Side-chain replacements in an antibody Fv against a mycobacterial VOC family protein

The target is a VOC family protein from Mycobacteriaceae, possibly a single domain of it: MSVLRVLHLPEFYFGDDAVVAAFDDAGLGVLVAALEQAHVHGASQIEHPGHAHHFLVQASAADLELRADRVRWRLDRATITEMIDKLAALKHGTSGHHYVDIDTPAKTLVLSLNEYLDTSWINTPTVNL

The starting Fv, numbered sequentially along its heavy (H:) and light (L:) chains: VH: QVQLQQSGAELVRPGASVTLSCKASGYNSTIKLMHWVKQTPVHGLEWIGTIDTLYGLPAYNQKFKGKAILTAGKSSSTAYMELRSLTSEDSAVYYCTGFKKKVQYWGQGTLVTVSA VL: DVVMTQTPLSLPVSLGDQASISCRSSQSVVRSNGENLLHWYLQKPGQSPNLLIYKASNRSSGVPDRFSGSGSGTDFTLKISRVEAEDLGVYFCSQQNHRPQTFGGGTKLEIK

Predicted structure:
Amino acid sequence: MSVLRVLHLPEFYFGDDAVVAAFDDAGLGVLVAALEQAHVHGASQIEHPGHAHHFLVQASAADLELRADRVRWRLDRATITEMIDKLAALKHGTSGHHYVDIDTPAKTLVLSLNEYLDTSWINTPTVNL
Amino acid sequence: QVQLQQSGAELVRPGASVTLSCKASGYNSTIKLMHWVKQTPVHGLEWIGTIDTLYGLPAYNQKFKGKAILTAGKSSSTAYMELRSLTSEDSAVYYCTGFKKKVQYWGQGTLVTVSA
Amino acid sequence: DVVMTQTPLSLPVSLGDQASISCRSSQSVVRSNGENLLHWYLQKPGQSPNLLIYKASNRSSGVPDRFSGSGSGTDFTLKISRVEAEDLGVYFCSQQNHRPQTFGGGTKLEIK
């Protein structure tokens, strides 16, 4: 139902890699809730078969670890606050993004609403099943 | 050095569709994110959208969603843009552009003329 | 959409003149890390646009040092210290901080 995907896109901007967190409107809400819970409790998670997200508060610079079955978000509290604010700013648009500084696996996290999502309904109009 | 080679000029009738191509060539020439840009005298330069050639996932300017469909070829060397339901407002020069090793490359542009 | 306003629309010069082009965005284009996601392009007659300045002040590879970019937030300037014939064409600013990426309307640099 909700979509939240995390992609490592090489050579995204002026030859620099980026990590893109692509989400729909429902996924935005789920991400904000998980960040708020992590901010308060030090950890949170989004359970989904094959696409789990684990959030952990840390003192060191924010980073993400992308595995086949999960994404681990290790975030300092300032970055969590910044992300919540930027996600709130996206709520009023149909699509868009904001940038957040992280350490690994790239220096830039892109918070991307309704971009870089599966467009199979556009590309396969004959598949109605 | 990368070179972006776009398909040739198109003269098409209103209501038709057209597919433009953009092929990266040269040594070590894969462009991972290909952007498409429309140029007209009235509106200047407008970003249409971006296609990720590795995963085949697009991002669109809302203005062009449904008008343009971005795809990537199997080899990741060619990006495609389909323009649907053409009108005179779609007459423009269309560019592809992307980055490799901190250099931005542009295709030569494809002129699309929509005429009855 | 973020509106990018360039002034002037046309800039007639003599060769050797200093030229200055202004770009103003309707919203801030600065990232949290302090980078201004504002870029300048030159489109010479009959050619594609080419990147001139990225992130407000960084010259792209091969761009002469007579080109300089400055500004932050919403107000940006491109300066050419001594205009040469190869500098003639249309200059565009562009922002990439907000989706969709948007361009200014252009400034035509031309001989008096």
């Amino acid at each position: 139902m909700s979509v939240l995907r995390v992609l490592h896109l090489p050579e995204f901007y002026f030859g620099d890699d980026a990590v893109v967190a692509a989400f729909d409107d429902a996924g935005l809400g789920v991400l904000v809730a998980a960040l708020e819970q992590a901010h308060v409790h030090g950890a949170s998670q989004i359970e989904h078969p094959g696409h789990a997200h684990h959030f952990l508060v840390q003192a060191s610079a924010a980073d993400l670890e992308l595995r086949a079955d999960r994404v681990r978000w290790r975030l300092d509290r300032a970055t969590i606050t910044e992300m919540i604010d930027k996600l709130a700013a996206l709520k009023h648009g149909t699509s868009g993004h904001h940038y957040v500084d992280i350490d690994t696996p790239a220096k830039t996290l892109v918070l991307s609403l309704n971009e870089y999502l599966d467009t199979s309904w556009i590309n396969t109009p004959t598949v109605n099943l | 050095q990368v070179q972006l080679q776009q398909s040739g000029a198109e003269l098409v009738r209103p209501g038709a569709s057209v597919t433009l191509s953009c092929k990266a060539s040269g040594y070590n020439s894969t462009i991972k994110l290909m952007h498409w840009v429309k140029q007209t005298p009235v509106h200047g330069l407008e970003w249409i959208g971006t296609i990720d050639t590795l995963y085949g996932l697009p991002a669109y300017n809302q203005k062009f969603k449904g008008k343009a469909i971005l795809t990537a070829g199997k080899s990741s060397s060619t990006a495609y843009m389909e323009l649907r339901s053409l009108t005179s407002e779609d007459s423009a020069v269309y560019y592809c552009t992307g980055f490799k090793k901190k250099v931005q490359y542009w295709g030569q542009g494809t002129l699309v003329t929509v005429s009855a | 959409d973020v509106v990018m306003t360039q002034t002037p629309l046309s800039l007639p010069v003599s060769l050797g003149d200093q030229a200055s082009i202004s770009c103003r965005s309707s919203q801030s284009v600065v990232r949290s890390n302090g980078e201004n996601l504002l870029h300048w392009y030159l489109q010479k007659p009959g050619q594609s646009p080419n990147l001139l300045i990225y992130k407000a002040s960084n010259r792209s590879s091969g761009v002469p040092d007579r080109f300089s970019g400055s500004g932050s937030g919403t107000d940006f300037t491109l300066k050419i210290s001594r205009v040469e014939a190869e500098d003639l064409g249309v200059y565009f600013c562009s922002q990439q901080n907000h989706r969709p990426q948007t361009f200014g309307g252009g400034t035509k640099l031309e001989i008096k």

The structures and effects described here are computed rather than measured, and real binding may differ.

1. Tyrosine in place of H:Ala59, with leucine in place of L:Lys55, is predicted to be very harmful relative to the starting design, which serves as the template. The alanine rests against target Glu115 and Tyr116, while the lysine only grazes target Phe14 and Asp16. The variant cannot be placed reliably on the target, so crowding by the new ring is only a possible explanation.

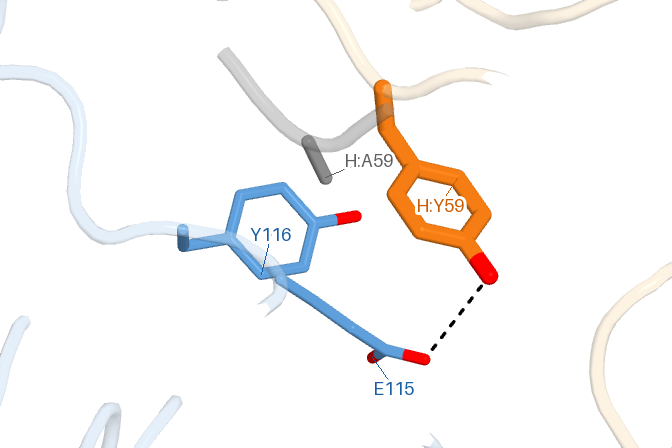
Tyrosine in place of H:Ala59 beside target Glu115 and Tyr116, with the old side chain gray, the new one orange and target residues blue. These views use one predicted model apiece and draw its polar contacts as dashes; the text counts only contacts that most of the models share.

2. With glycine in place of H:Asp52 and aspartate in place of L:Asn33, predicted binding is greatly reduced. In the template, H:Asp52 lies against target Leu9 and L:Asn33 just reaches target Asp101. No dependable pose emerges, but glycine plausibly gives up packing, and the new carboxylate may repel that of the target.

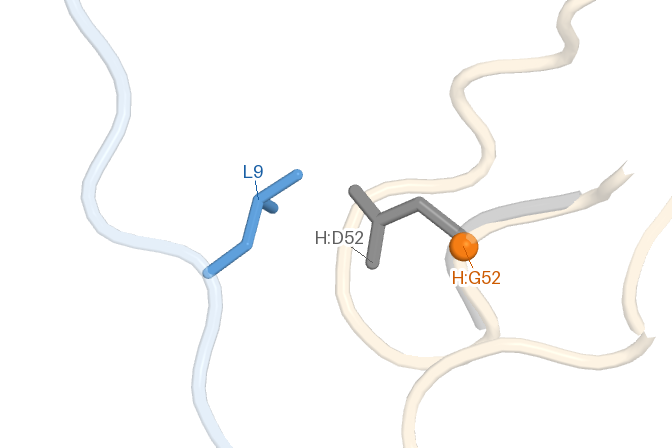
Glycine in place of H:Asp52 near target Leu9, with the variant laid onto the template's pose.

3. The variant with lysine in place of L:Arg31 and asparagine in place of L:Tyr54 scores far below the template. The arginine packs against target Tyr99, forms a salt bridge with Asp101 and hydrogen-bonds to Thr108, while the framework tyrosine meets target Phe14. The new contacts are uncertain. Lysine keeps the charge but lacks the flat guanidinium group that probably lets arginine serve several partners at once.

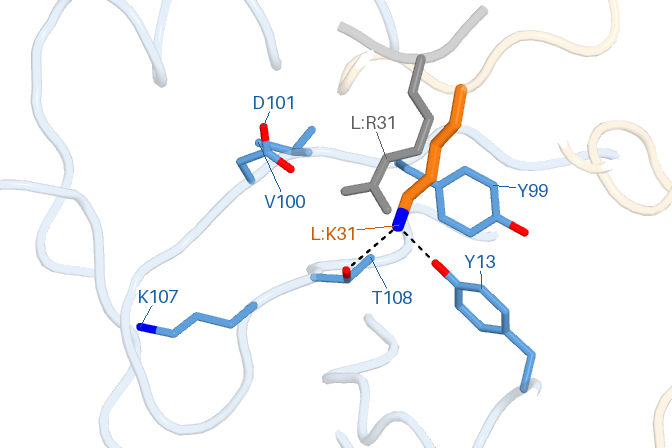
Lysine in place of L:Arg31, with target Tyr13, Tyr99, Asp101 and Thr108.

4. Tryptophan in place of H:Tyr55 and phenylalanine in place of H:Leu57 give a variant predicted to bind much worse. The original CDR-H2 residues contact target Leu9 and Tyr116, respectively. Both replacements add bulk that the loop may not accommodate, although the modelled complex is too uncertain to show this.

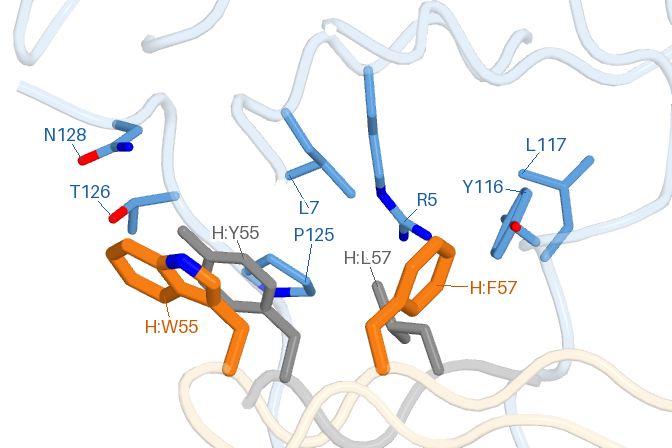
Tryptophan in place of H:Tyr55 and phenylalanine in place of H:Leu57, with target Arg5, Leu7, Tyr116 and Leu117.

5. Arginine in place of H:Lys32, with isoleucine in place of H:Pro58, is predicted to be harmful. The lysine lies against target Pro10. The proline touches target Thr119 and shares a backbone hydrogen bond with target Tyr116. Losing its ring may loosen that pairing, but the variant has no settled pose in which to check.

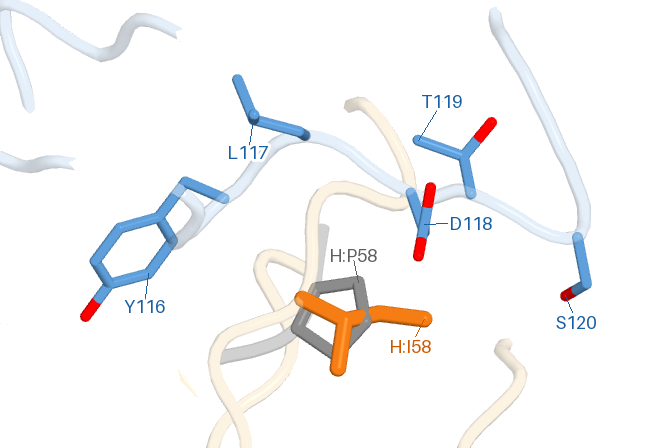
Isoleucine in place of H:Pro58 beside the target segment from Tyr116 to Ser120.

6. Methionine in place of H:Ala59, with leucine in place of L:Lys55, scores far below the template. No trustworthy pose shows how methionine meets the alanine's partners, target Glu115 and Tyr116. Because variant 1 shares the light-chain replacement, either bulk at H:59 or loss of the lysine near target Asp16 could account for both results.

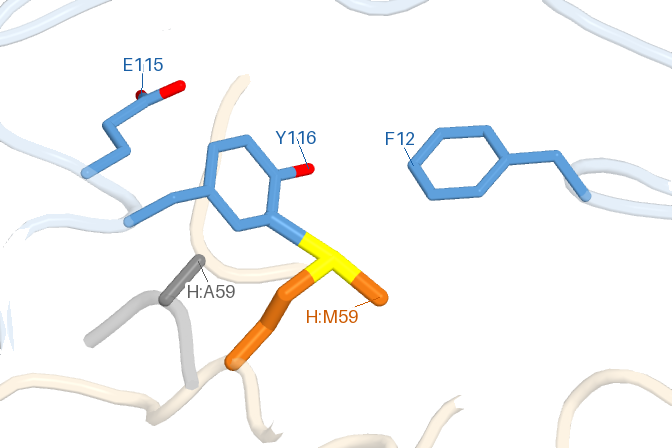
Methionine in place of H:Ala59, with target Phe12, Glu115 and Tyr116.

7. With valine in place of H:Phe99 and methionine in place of L:Ser32, predicted binding is reduced. The template sets this CDR-H3 ring against target Phe14 and hydrogen-bonds the serine to Glu82 on a target helix. Valine offers less surface and methionine has no hydroxyl, so either may contribute, though the variant's placement is unresolved.

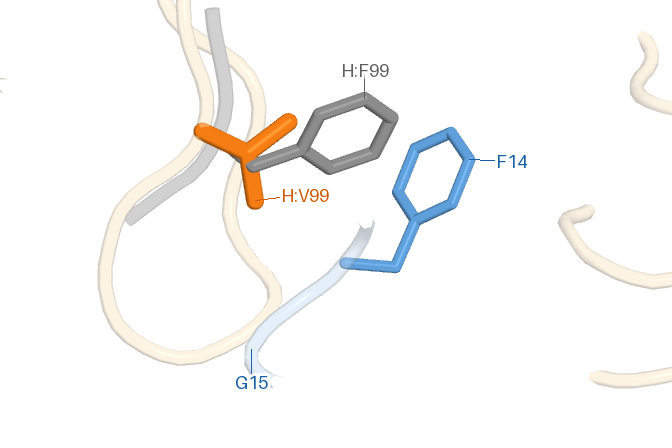
Valine in place of H:Phe99 near target Phe14 and Gly15.

8. Tryptophan in place of L:Tyr54, with glutamine in place of L:Arg99, is predicted to be harmless but no real gain, and the template stays. Tryptophan preserves the aromatic contact with target Phe14. Glutamine still lies against target Gly96 and His97, but exchanges the salt bridge to Glu115 for a hydrogen bond and drops the bonds to His97 and Tyr116. The positive charge at L:99 therefore seems dispensable.

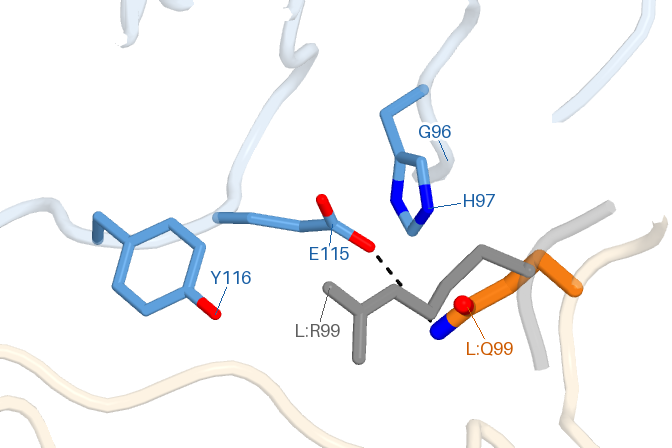
Glutamine in place of L:Arg99, with target Gly96, His97, Glu115 and Tyr116.

9. Threonine in place of L:Ser32 and serine in place of L:Arg99 give a variant predicted to bind much better, and it becomes the template. Threonine keeps the hydrogen bond to target Glu82, packs against it and also bonds to target Lys86. Serine gives up the salt bridge but hydrogen-bonds to target His97, including its backbone. In the other chain, H:Gly56 gains a backbone bond with target Ser120, and H:Leu54 and H:Leu57 reach target Pro10 and Asp118. The Fv may be settling differently, and neither replacement can be credited alone.

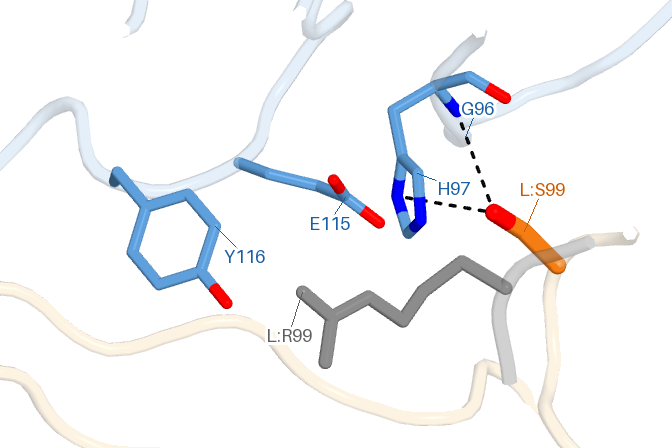
Serine in place of L:Arg99, with target Gly96, His97, Glu115 and Tyr116.

10. Tyrosine in place of H:Asp52, with leucine in place of L:Asn97, is predicted to be helpful, and both enter the template. Where aspartate meets only target Leu9, tyrosine covers Leu9, Pro10 and Phe12 and hydrogen-bonds to the Pro10 backbone. Leucine turns a glancing contact with target Tyr99 into close packing. Both plausibly match these nonpolar surfaces better, outweighing the CDR-H2 contacts lost nearby, including those just gained by H:Leu54 and H:Leu57.

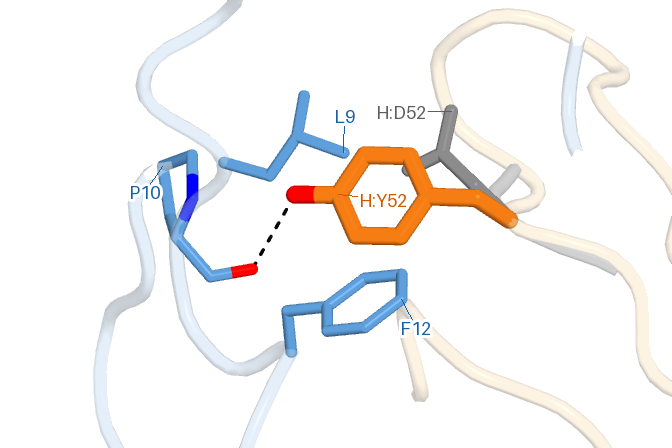
Tyrosine in place of H:Asp52, with target Leu9, Pro10 and Phe12.

11. With aspartate in place of H:Tyr52 and alanine in place of H:Leu54, predicted binding is sharply reduced. Aspartate scarcely reaches target Leu9 and leaves Pro10 and Phe12, and H:Lys32 loses its salt bridge to target Glu11. Alanine makes no lasting contact, but the leucine only brushes target Trp121, so the missing ring is the likelier cause.

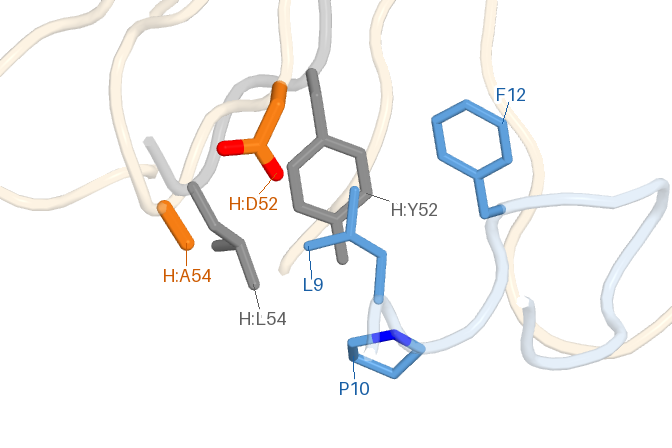
Aspartate in place of H:Tyr52 and alanine in place of H:Leu54, with target Leu9, Pro10 and Phe12.

12. Leucine in place of H:Ala59, with lysine in place of L:Arg31, scores far below the template. Leucine retains the alanine's partners. Lysine keeps the salt bridge to target Asp101 and a hydrogen bond to Tyr13, but loses arginine's packing against Tyr13, Tyr99 and Thr108 and its bond to Thr108. H:Gly56 also parts from target Ser120. As in variant 3, charge alone appears insufficient at L:31, though bulk at H:59 may also disturb CDR-H2.

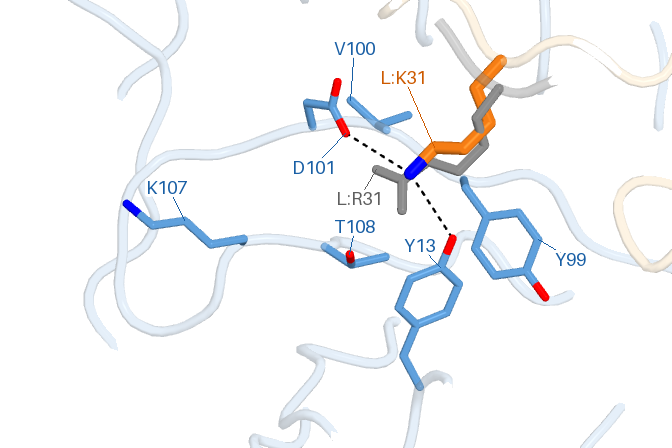
Lysine in place of L:Arg31 among target Tyr13, Tyr99, Asp101 and Thr108.

13. The variant with arginine in place of H:Gly56 and tyrosine in place of H:Leu57 is predicted to bind worse. Arginine finds no stable partner, and the glycine's backbone bond with target Ser120 disappears. Tyrosine keeps target Tyr116 but trades Thr119 for Asp118. H:Pro58, H:Leu70 and H:Thr71 also lose Ser120, suggesting that the original loop shape helps seat this stretch of the target.

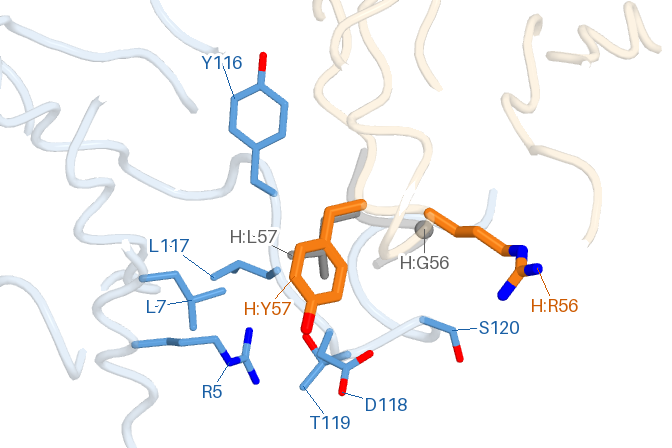
Arginine in place of H:Gly56 and tyrosine in place of H:Leu57, with target Tyr116, Asp118, Thr119 and Ser120.

14. With leucine in place of H:Phe99 and tyrosine in place of L:Ser99, predicted binding is essentially unchanged, and neither is carried forward. Leucine maintains the contact with target Phe14. The serine only skims target Gly96, His97 and Glu115 in this template, whereas tyrosine packs against them and Ser95. The added contact brings no net gain, but it argues against a strict need for a small residue at L:99.

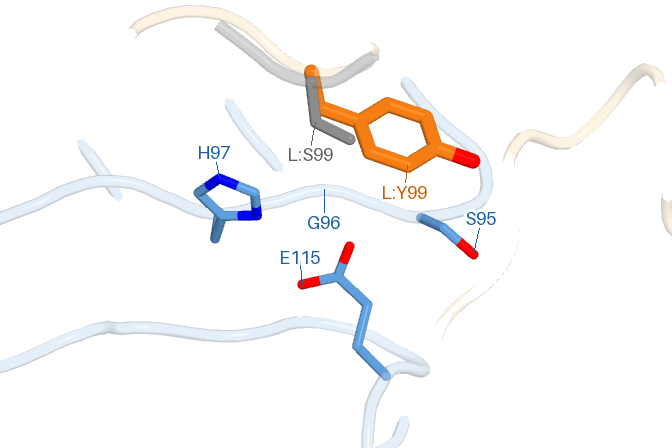
Tyrosine in place of L:Ser99, with target Ser95, Gly96, His97 and Glu115.

15. Glycine in place of H:Tyr52, with isoleucine in place of L:Ser99, is predicted to be very harmful. The new contacts cannot be assigned with confidence. Glycine removes the ring covering target Leu9, Pro10 and Phe12, which probably matters more than the serine's light contacts, although a poor fit of the branched isoleucine is not excluded.

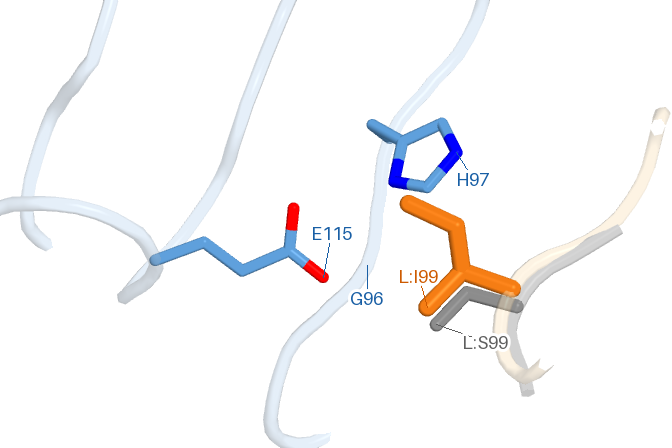
Isoleucine in place of L:Ser99 near target Gly96, His97 and Glu115, with the variant laid onto the template's pose.

16. Leucine in place of H:Tyr52, with arginine in place of H:Tyr55, scores below the template. Leucine contacts target Leu9, Phe12 and Tyr116 but lacks tyrosine's packing and hydrogen bond at Pro10. Arginine exchanges contact with target Leu9 for a position near target Arg5, where like charges may repel. New contacts elsewhere apparently fail to compensate, and H:Gly56 loses its bond with target Ser120.

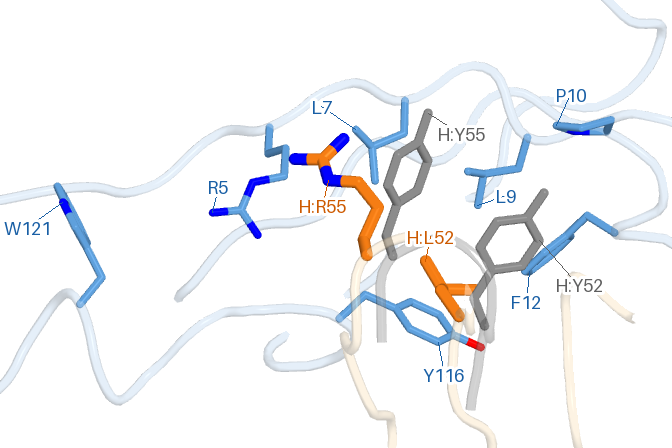
Leucine in place of H:Tyr52 and arginine in place of H:Tyr55, with target Arg5, Leu9, Pro10, Phe12 and Tyr116.

The best design overall is variant 10, which carries H:Tyr52, L:Thr32, L:Leu97 and L:Ser99. Its interface is modelled with confidence, and it is predicted to bind much better than the starting Fv.

Its sequence: VH: QVQLQQSGAELVRPGASVTLSCKASGYNSTIKLMHWVKQTPVHGLEWIGTIYTLYGLPAYNQKFKGKAILTAGKSSSTAYMELRSLTSEDSAVYYCTGFKKKVQYWGQGTLVTVSA VL: DVVMTQTPLSLPVSLGDQASISCRSSQSVVRTNGENLLHWYLQKPGQSPNLLIYKASNRSSGVPDRFSGSGSGTDFTLKISRVEAEDLGVYFCSQQLHSPQTFGGGTKLEIK

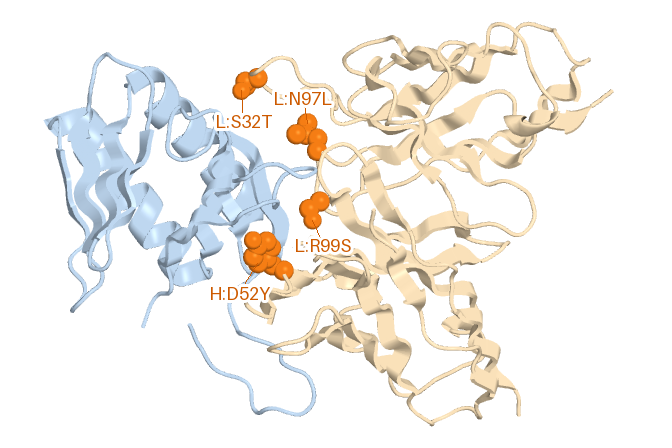
The whole final complex, with the target pale blue, the binder pale orange and side chains that differ from the start as orange spheres.

Because every variant pairs two replacements, the preferences of single positions remain inferences. Along the target stretch from Leu9 to Phe14, the predictions favor broad nonpolar contact supported by polar bonds. Tyrosine at H:52 supplies both, H:Tyr55 adds cover for target Leu9, and H:Lys32 and H:Lys100 pair with target Glu11. Target Phe14 suits a sizeable hydrophobic residue at H:99, either phenylalanine or leucine.

Around target Tyr99 and Asp101, the predictions favor arginine at L:31, leucine at L:97 and a small hydroxyl side chain at L:32, where threonine bonds to Asp101 in the final model. L:99 is more permissive and needs no charge. Along target Glu115 to Ile122, they favor keeping H:Gly56, H:Leu57, H:Pro58 and H:Ala59, which join the framework around H:Ala72 in packing and backbone hydrogen bonding.

The predictions disfavor variants that remove the ring at H:52, put lysine at L:31, enlarge the residues from H:56 to H:59, or bring a positive charge close to target Arg5.